# Designing a helical minibinder against a LuxR-type domain

The starting design is an 80-residue minibinder that lays two helices against its target, an HTH luxR-type domain-containing protein from Streptosporangiales. All structures and binding outcomes here come from computational prediction and have not been measured.

Target sequence: MGEGLTMSFSEVVARSEVVRKELDMERAGLTDDELLLLAELAKGVTVDRVGRRLDVSGRTVRRRLRGICDRIGVATAIEAVAWAARRRLI

Starting binder sequence: SLEIIILLIKIIILEIKLDKLIKEYKKKIAKADDDDDDDDDDDDDIDELMKEFIKALRKFLEVQHKLEEVKEEIAAKESQ

Structure prediction before any mutation:
């Protein structure tokens, strides 16, 4: 932790980059569209109805969910929804 | 404060319930894969588990939000 009474411009920039990097790590690189998909599931909407809301097939939704699960290291969609909820991403 | 403690306890209980529901859901989908000759009853059970999970998840989010509101209220009063 810095000890100065004031922070230099370069320290402000460096802290901003560290915070942004930490937020990206917490999101595991999920896009806003992927987080939207999880938020829709958190409302209790079925996969097929999510597809209709997003104008994609239910098969496409399931494929995207598998990709999300693989990226964050969980096996199921409900684990992915819980993961995002605990991190306040949805 | 007593309200914060109560909310933290509710969060812990809801996290335990969410973990239990996730475990039950994973067991059901694994059984459905093994029993190819089974009927639509597995789909209804999975739907009911999903409904219970969503209900508990929404309550978890509500309690989390309330906790943050209480923390903000206490911080505002202490700055007076």
């Amino acid at each position: 932790m810095g000890e100065g009474l004031t922070m230099s411009f370069s320290e402000v920039v460096a802290r901003s980059e560290v915070v942004r990097k930490e937020l990206d790590m917490e999101r595991a690189g999920l896009t806003d569209d992927e987080l939207l998909l999880l938020a829709e599931l958190a409302k209790g909407v079925t996969v097929d109805r999510v597809g209709r809301r997003l104008d994609v097939s239910g098969r496409t939704v399931r494929r995207r969910l598998r990709g999300i699960c693989d990226r964050i290291g969980v096996a199921t969609a409900i684990e992915a929804v819980a993961w995002a909820a605990r991190r306040r991403l949805i | 404060s007593l309200e914060i403690i109560i909310l933290l306890i509710k969060i812990i209980i809801l996290e335990i319930k969410l973990d239990k529901l996730i475990k039950e859901y994973k067991k059901k989908i694994a059984k459905a894969d093994d029993d190819d000759d089974d009927d639509d009853d597995d789909d209804d059970d999975i739907d009911e588990l999903m409904k219970e999970f969503i209900k508990a998840l929404r309550k978890f989010l509500e309690v989390q939000h309330k906790l943050e509101e209480v923390k903000e209220e206490i911080a505002a009063k202490e700055s007076q």

On binder helix 1, Ile22, Tyr25 and Lys26 cover the target's Thr76, Ile78 and Glu79, while Asp19 pairs with target Arg86. Helix 2 sets Met50, Phe53, Ile54 and Leu57 against a mostly nonpolar surface formed by target Ala42, Gly44, Ile78, Val81 and Ala82. Further along, binder Phe60, Leu61 and Glu68 meet target Arg86, Ala85 and Arg88, respectively.

Each round mutates the working design, meaning the best one so far, and is judged against it.

## Charged residues around the interface

In round 1, Lys26Asn yields a binder predicted to grip the target less firmly. Lys26 rests on target Thr76 and Glu79 and forms a salt bridge with the latter. Asparagine is shorter and neutral, so losing that charge pair is a likely cause, although the variant cannot be placed with confidence. Lys26 stays.

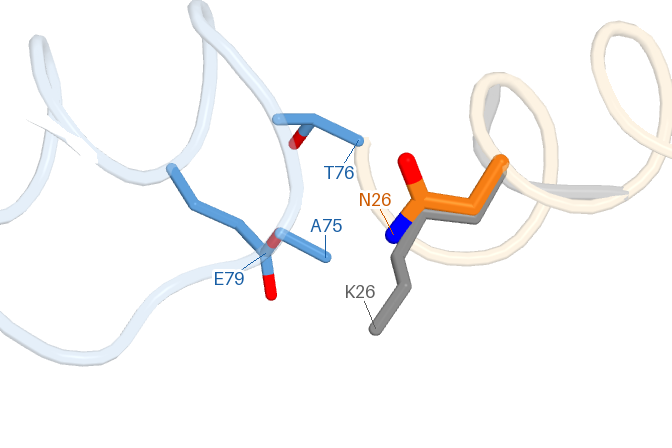
Lys26Asn laid onto the earlier pose near target Ala75, Thr76 and Glu79, with the old side chain gray, the new one orange and target residues blue. In every panel, a dashed line is a polar contact in that particular model; only those that persist from model to model count as bonds in the text.

Once Glu15Lys is introduced in round 2, the design becomes a weaker binder in the prediction. Glu15 only grazes target Arg86, but charges act at a distance, and a lysine could turn attraction into repulsion. With no reliable pose for the variant, this remains an inference. Glu15 is kept.

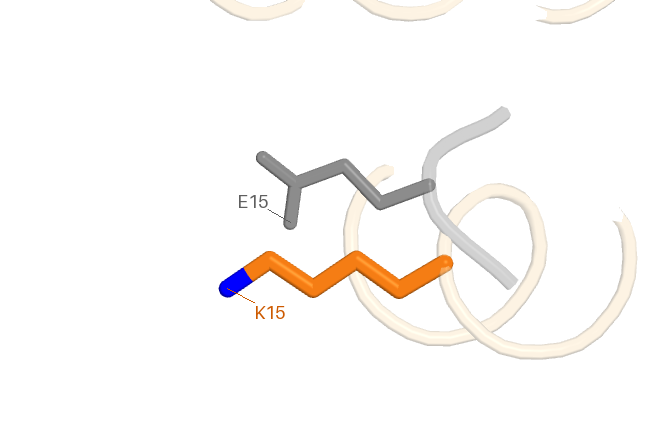
Glu15Lys, with no target residue close enough to be drawn.

As a result of Arg58Ile in round 3, predicted affinity decreases. Arg58 merely brushes target Ala42, and the variant's position is uncertain, so the contacts do not explain the loss. The working design is unchanged.

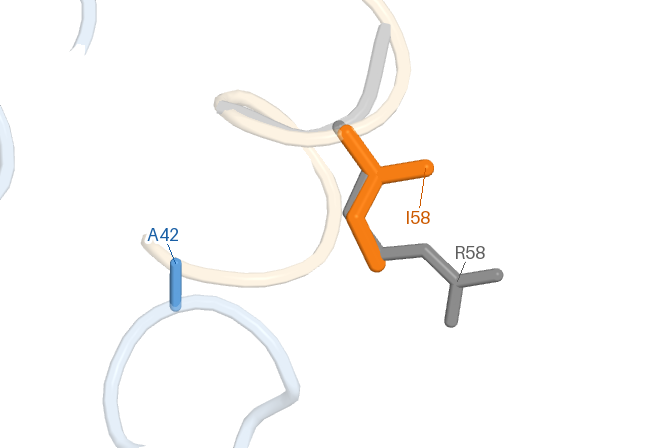
Arg58Ile laid onto the earlier pose, beside target Ala42.

## The patch around target Ala85 and Arg86

Round 4 combines Glu24Gln, Phe60Tyr and Leu61Ile, yielding a binder predicted to grip far more firmly. Position 24 makes no lasting target contact in either form. Tyr60 keeps the phenylalanine's contact with target Arg86 and also reaches Ala85, against which Ile61 sits as the leucine did. Binder Gln64 gains a hydrogen bond to the Ala85 backbone, while Tyr25 lets go of target Thr76 and Phe53 of Val81.

A closer fit around Ala85 may explain the gain, but no single mutation can be credited. All three enter the working design.

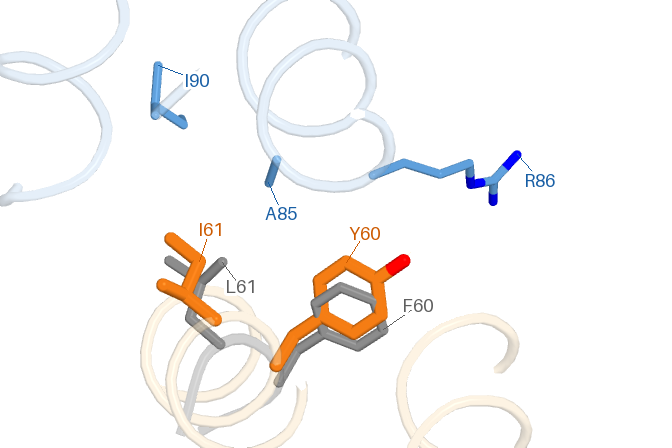
Phe60Tyr and Leu61Ile with target Ala85, Arg86 and Ile90.

With Gln64Arg in round 5, the design becomes a much weaker binder in the model. The glutamine's hydrogen bond to the backbone of target Ala85 gives way to one from arginine to the backbone of Arg86. The new bond probably cannot make up for bringing a positive charge near target Arg86 and Arg88. Gln64 remains.

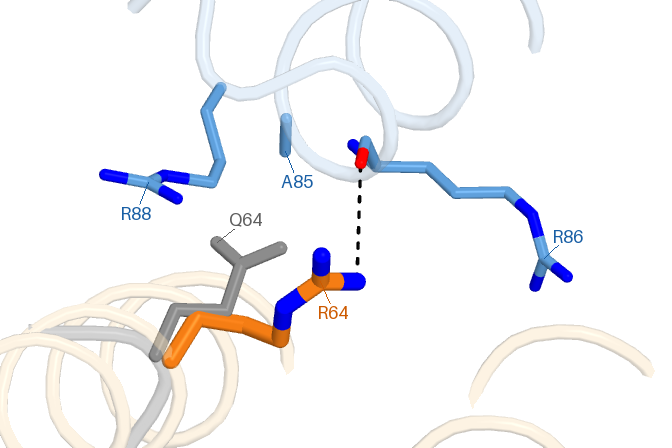
Gln64Arg with target Ala85, Arg86 and Arg88.

Round 6 brings Glu15Gly, Ile22Arg and Gln64Ala, and computed affinity falls sharply. Gly15 loses the salt bridge that Glu15 by now makes with target Arg86, and Ala64 loses the backbone hydrogen bond. Arg22 still lies on target Ile78 and Glu79, adding a salt bridge to the latter.

The binder also shifts. Its His65 gains a hydrogen bond to target Arg88, but Ile54 loses its packing on Gly44 and Leu57 trades Ala42 for Ala82. The blame cannot be divided among the mutations, and all are dropped.

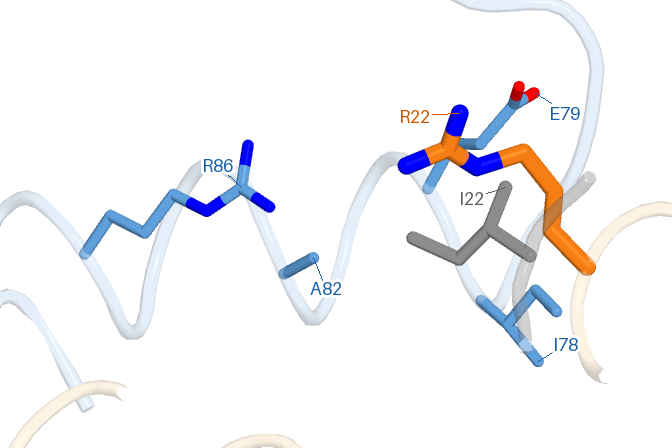
Ile22Arg with target Ile78, Glu79, Ala82 and Arg86.

## Helix 2 along the target surface

In round 7, Ile54Val yields a binder expected to hold the target far less firmly. Ile54 covers target Ala42 and Gly44, small residues that leave a partner to supply most of the bulk. Valine is one carbon smaller and may fall short, though no dependable pose emerges to confirm this. The mutation is discarded.

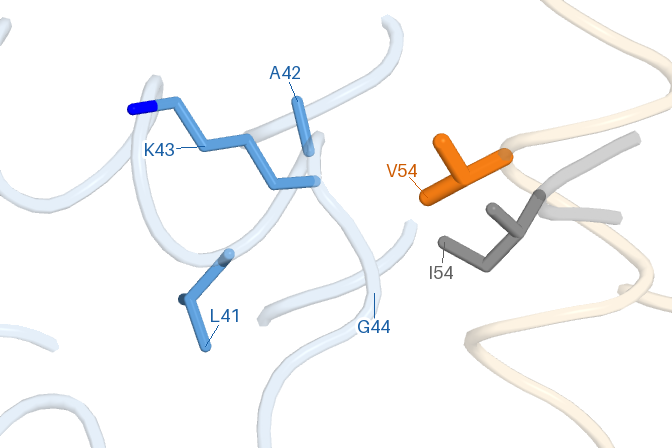
Ile54Val with target Leu41, Ala42, Lys43 and Gly44.

Once Phe53Trp is introduced in round 8, predicted binding becomes much weaker. Phe53 nestles against target Ile78 and Ala82, where tryptophan's larger double ring may not fit. The model cannot settle the variant in place, so crowding is only a guess. Phe53 stays.

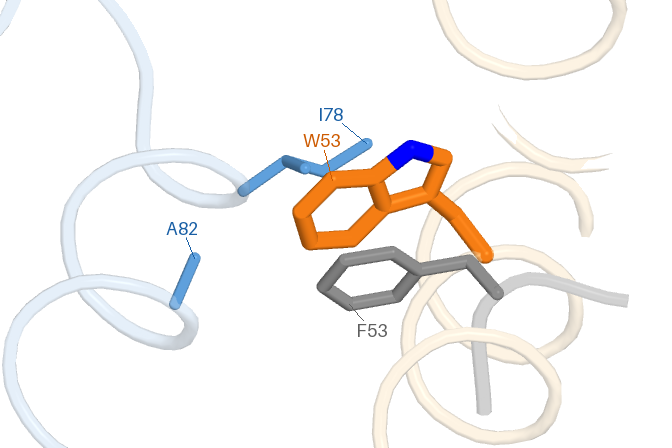
Phe53Trp with target Ile78 and Ala82.

As a result of Tyr60Asp in round 9, modelled affinity drops steeply. An acid near target Arg86 sounds attractive, but the short aspartate hardly reaches it and gives up the tyrosine's packing on Ala85 and Arg86. The binder moves, loosening Lys26 from target Glu79, Ile54 from Gly44 and Leu57 from Ala42, with Leu57 meeting Ala82 instead. The ring's broad surface seems to matter more than a complementary charge, and Tyr60 is retained.

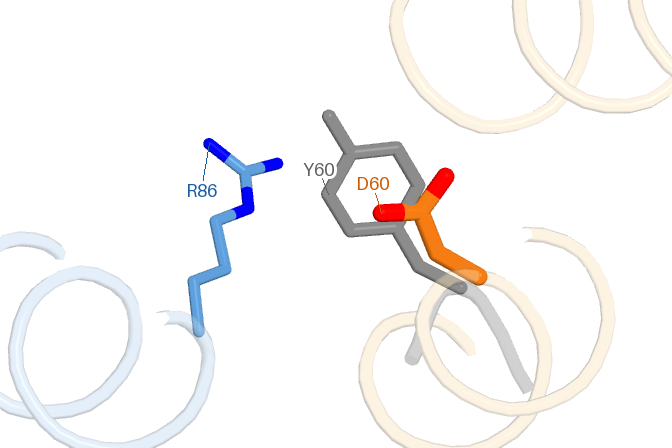
Tyr60Asp beside target Arg86, with the old binder laid onto the new pose.

In round 10, Ile54Phe yields a binder predicted to grip much more firmly. Phenylalanine touches the same target residues, Ala42 and Gly44, and binder Tyr25 regains Thr76. A flat ring can lie close to the backbone exposed at a glycine, so it plausibly covers this spot more fully. That reading also fits the loss with valine. Phe54 joins the working design.

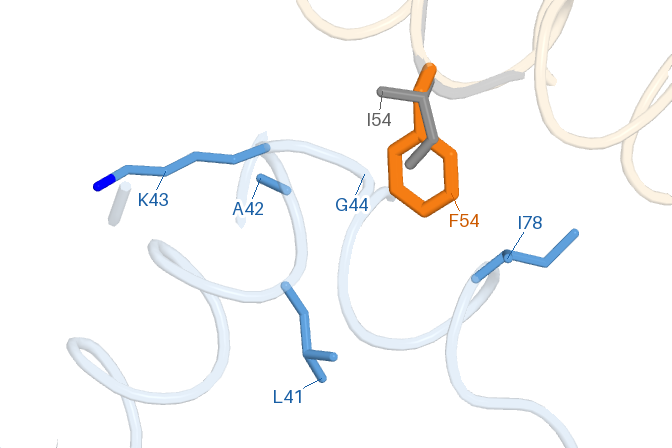
Ile54Phe with target Leu41, Ala42, Lys43, Gly44 and Ile78, the old binder laid onto the new pose.

Once Met50Leu, Phe54His and Gln64Arg are introduced in round 11, the design becomes a weaker binder by prediction. Leu50 keeps only a faint version of methionine's contact with target Ile78. His54 still covers Ala42 and Gly44 and adds a hydrogen bond to the Ala42 backbone. Arg64 lies against target Arg88, as Gln64 does in the working design, but brings like charges together and forfeits the bond to Ala85. Round 5 makes the arginine a suspect, though the others may contribute. None is kept.

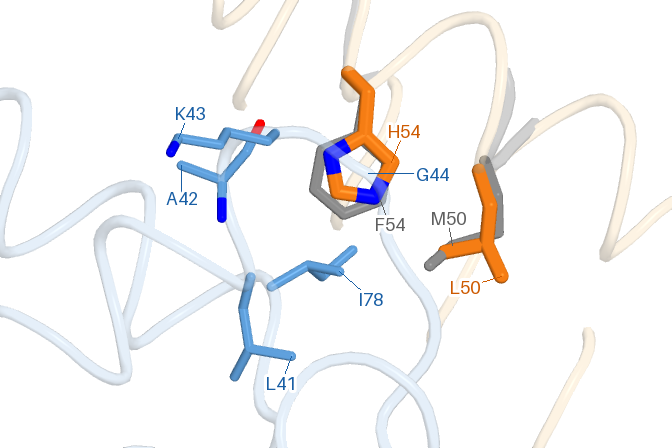
Phe54His and Met50Leu with target Leu41, Ala42, Lys43, Gly44 and Ile78.

Following Phe53Ile in round 12, expected affinity decreases. Isoleucine preserves the contact with target Ile78, which binder Phe54 now also reaches, while Leu57 swaps Ala42 for Ala82. Since tryptophan fares poorly too, position 53 appears to suit phenylalanine's particular size and shape, and it stays.

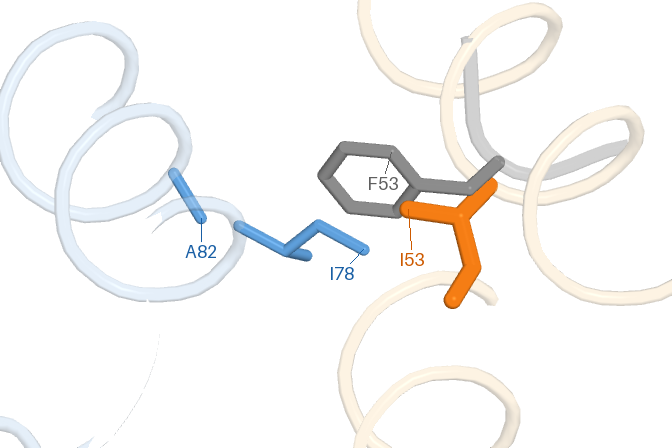
Phe53Ile with target Ile78 and Ala82.

Round 13 makes Ile12Asn, Met50Leu and Gln64Trp, yielding a binder predicted to grip about as firmly. Asn12 skims target Val12 and Ser16, where the isoleucine had no stable contact. Leu50 again eases off target Ile78, and binder Phe54 picks it up. Trp64 loses the hydrogen bond to Ala85 but lies against target Arg20 and Arg88. Aromatic rings pair well with arginine, so this packing may offset the loss. The working design stands.

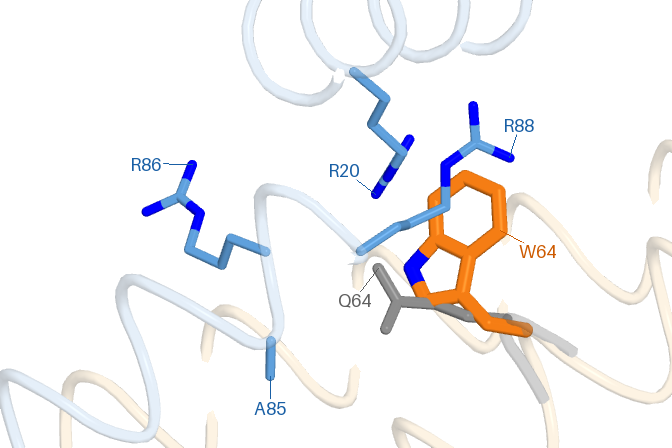
Gln64Trp with target Arg20, Ala85, Arg86 and Arg88.

With Ile5Lys, Ile11Val and Phe54Trp in round 14, the design becomes neither a clearly tighter nor a clearly weaker binder in the model. Position 5 remains free of lasting contacts, and Val11 comes just within reach of target Arg20. Trp54 extends phenylalanine's footprint from target Ala42 and Gly44 to Leu41 and Ile78. The site seems to have room for a larger ring, but this combination offers no advantage and is set aside.

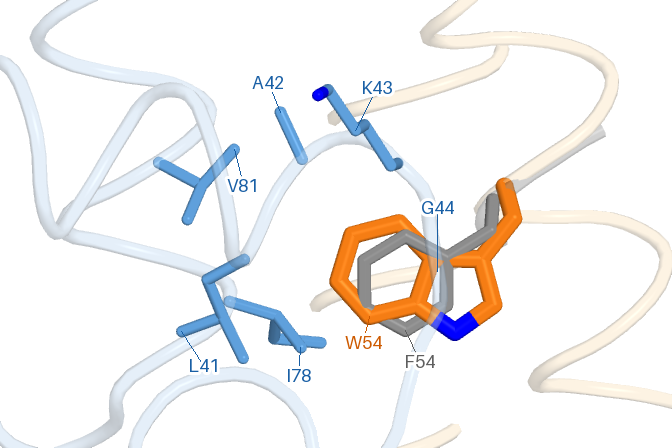
Phe54Trp with target Leu41, Ala42, Lys43, Gly44, Ile78 and Val81.

## Helix 1 packing and the binder's outer surface

As a result of Ile22Leu in round 15, predicted affinity decreases greatly. Both side chains rest on target Ile78 and Glu79. Elsewhere, binder Arg58 gains a hydrogen bond to the backbone of target Lys43, and Glu68 loses its packing on Arg88. These changes hardly account for so large a loss, though leucine's different branching may alter how the helices seat. Ile22 stays.

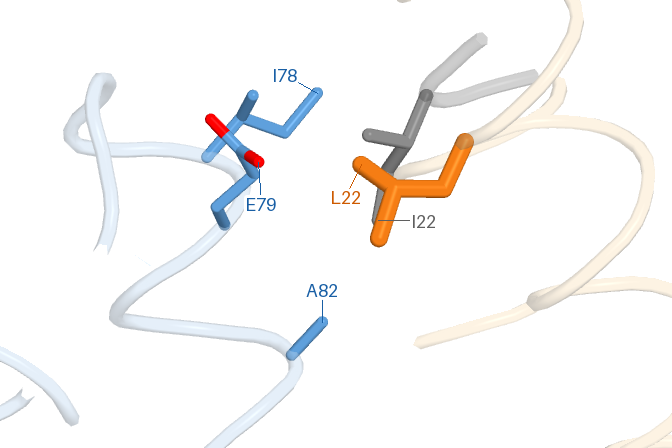
Ile22Leu with target Ile78, Glu79 and Ala82.

In round 16, Glu62Lys yields a binder expected to grip about as firmly as the working design. Neither side chain holds a contact with the target, which probably explains why reversing the charge matters so little. The mutation is not carried forward.

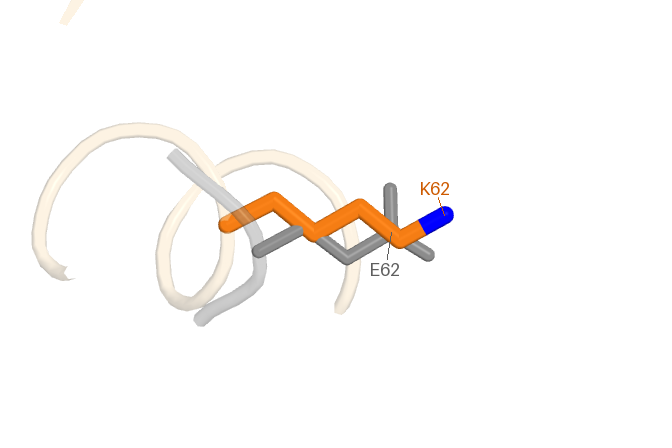
Glu62Lys, with no target residue near enough to be shown.

## What this target wants from a binder

The best design overall comes from round 10 and carries Glu24Gln, Ile54Phe, Phe60Tyr and Leu61Ile. Its interface is modelled with confidence, and it is predicted to bind far better than the start.

Final binder sequence: SLEIIILLIKIIILEIKLDKLIKQYKKKIAKADDDDDDDDDDDDDIDELMKEFFKALRKYIEVQHKLEEVKEEIAAKESQ

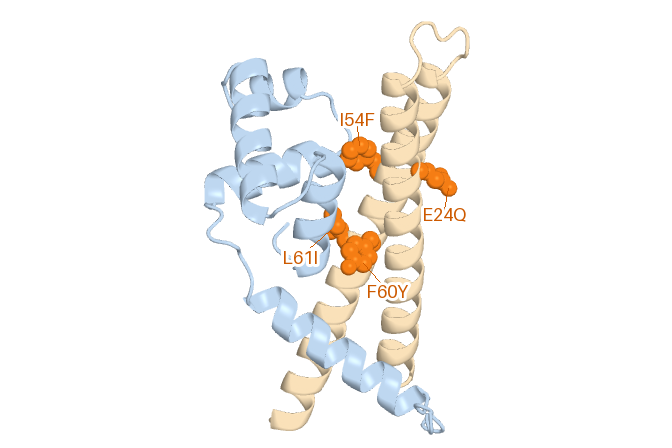
The final complex, with the target pale blue, the binder pale orange and side chains that differ from the start as orange spheres.

The predictions favor a well-fitted nonpolar center. Binder position 54 wants a large hydrophobic ring over target Ala42 and Gly44, with phenylalanine the best supported. Around target Ile78, binder Ile22 and Phe53 are preferred over every replacement tried. Tyr25, Met50 and Leu57 complete this surface, though none is tested alone.

Near target Ala85 and Arg86, the predictions favor an aromatic residue at binder position 60, with Tyr60 and Ile61 supported as part of a set. Position 64 suits a neutral side chain that can hydrogen-bond to the backbone or pack against target Arg88. Around the rim they favor complementary charges: binder Lys26 with target Glu79, Glu15 with Arg86 and the untested Glu68 with Arg88.

The changes to avoid, by these predictions, are positive charge at binder positions 15 and 64, loss of the charge at 26, isoleucine in place of Arg58, and small side chains at 54 or 60. Even a swap as mild as isoleucine to leucine at 22 is disfavored, so keeping the same contact partners does not ensure an equally good fit.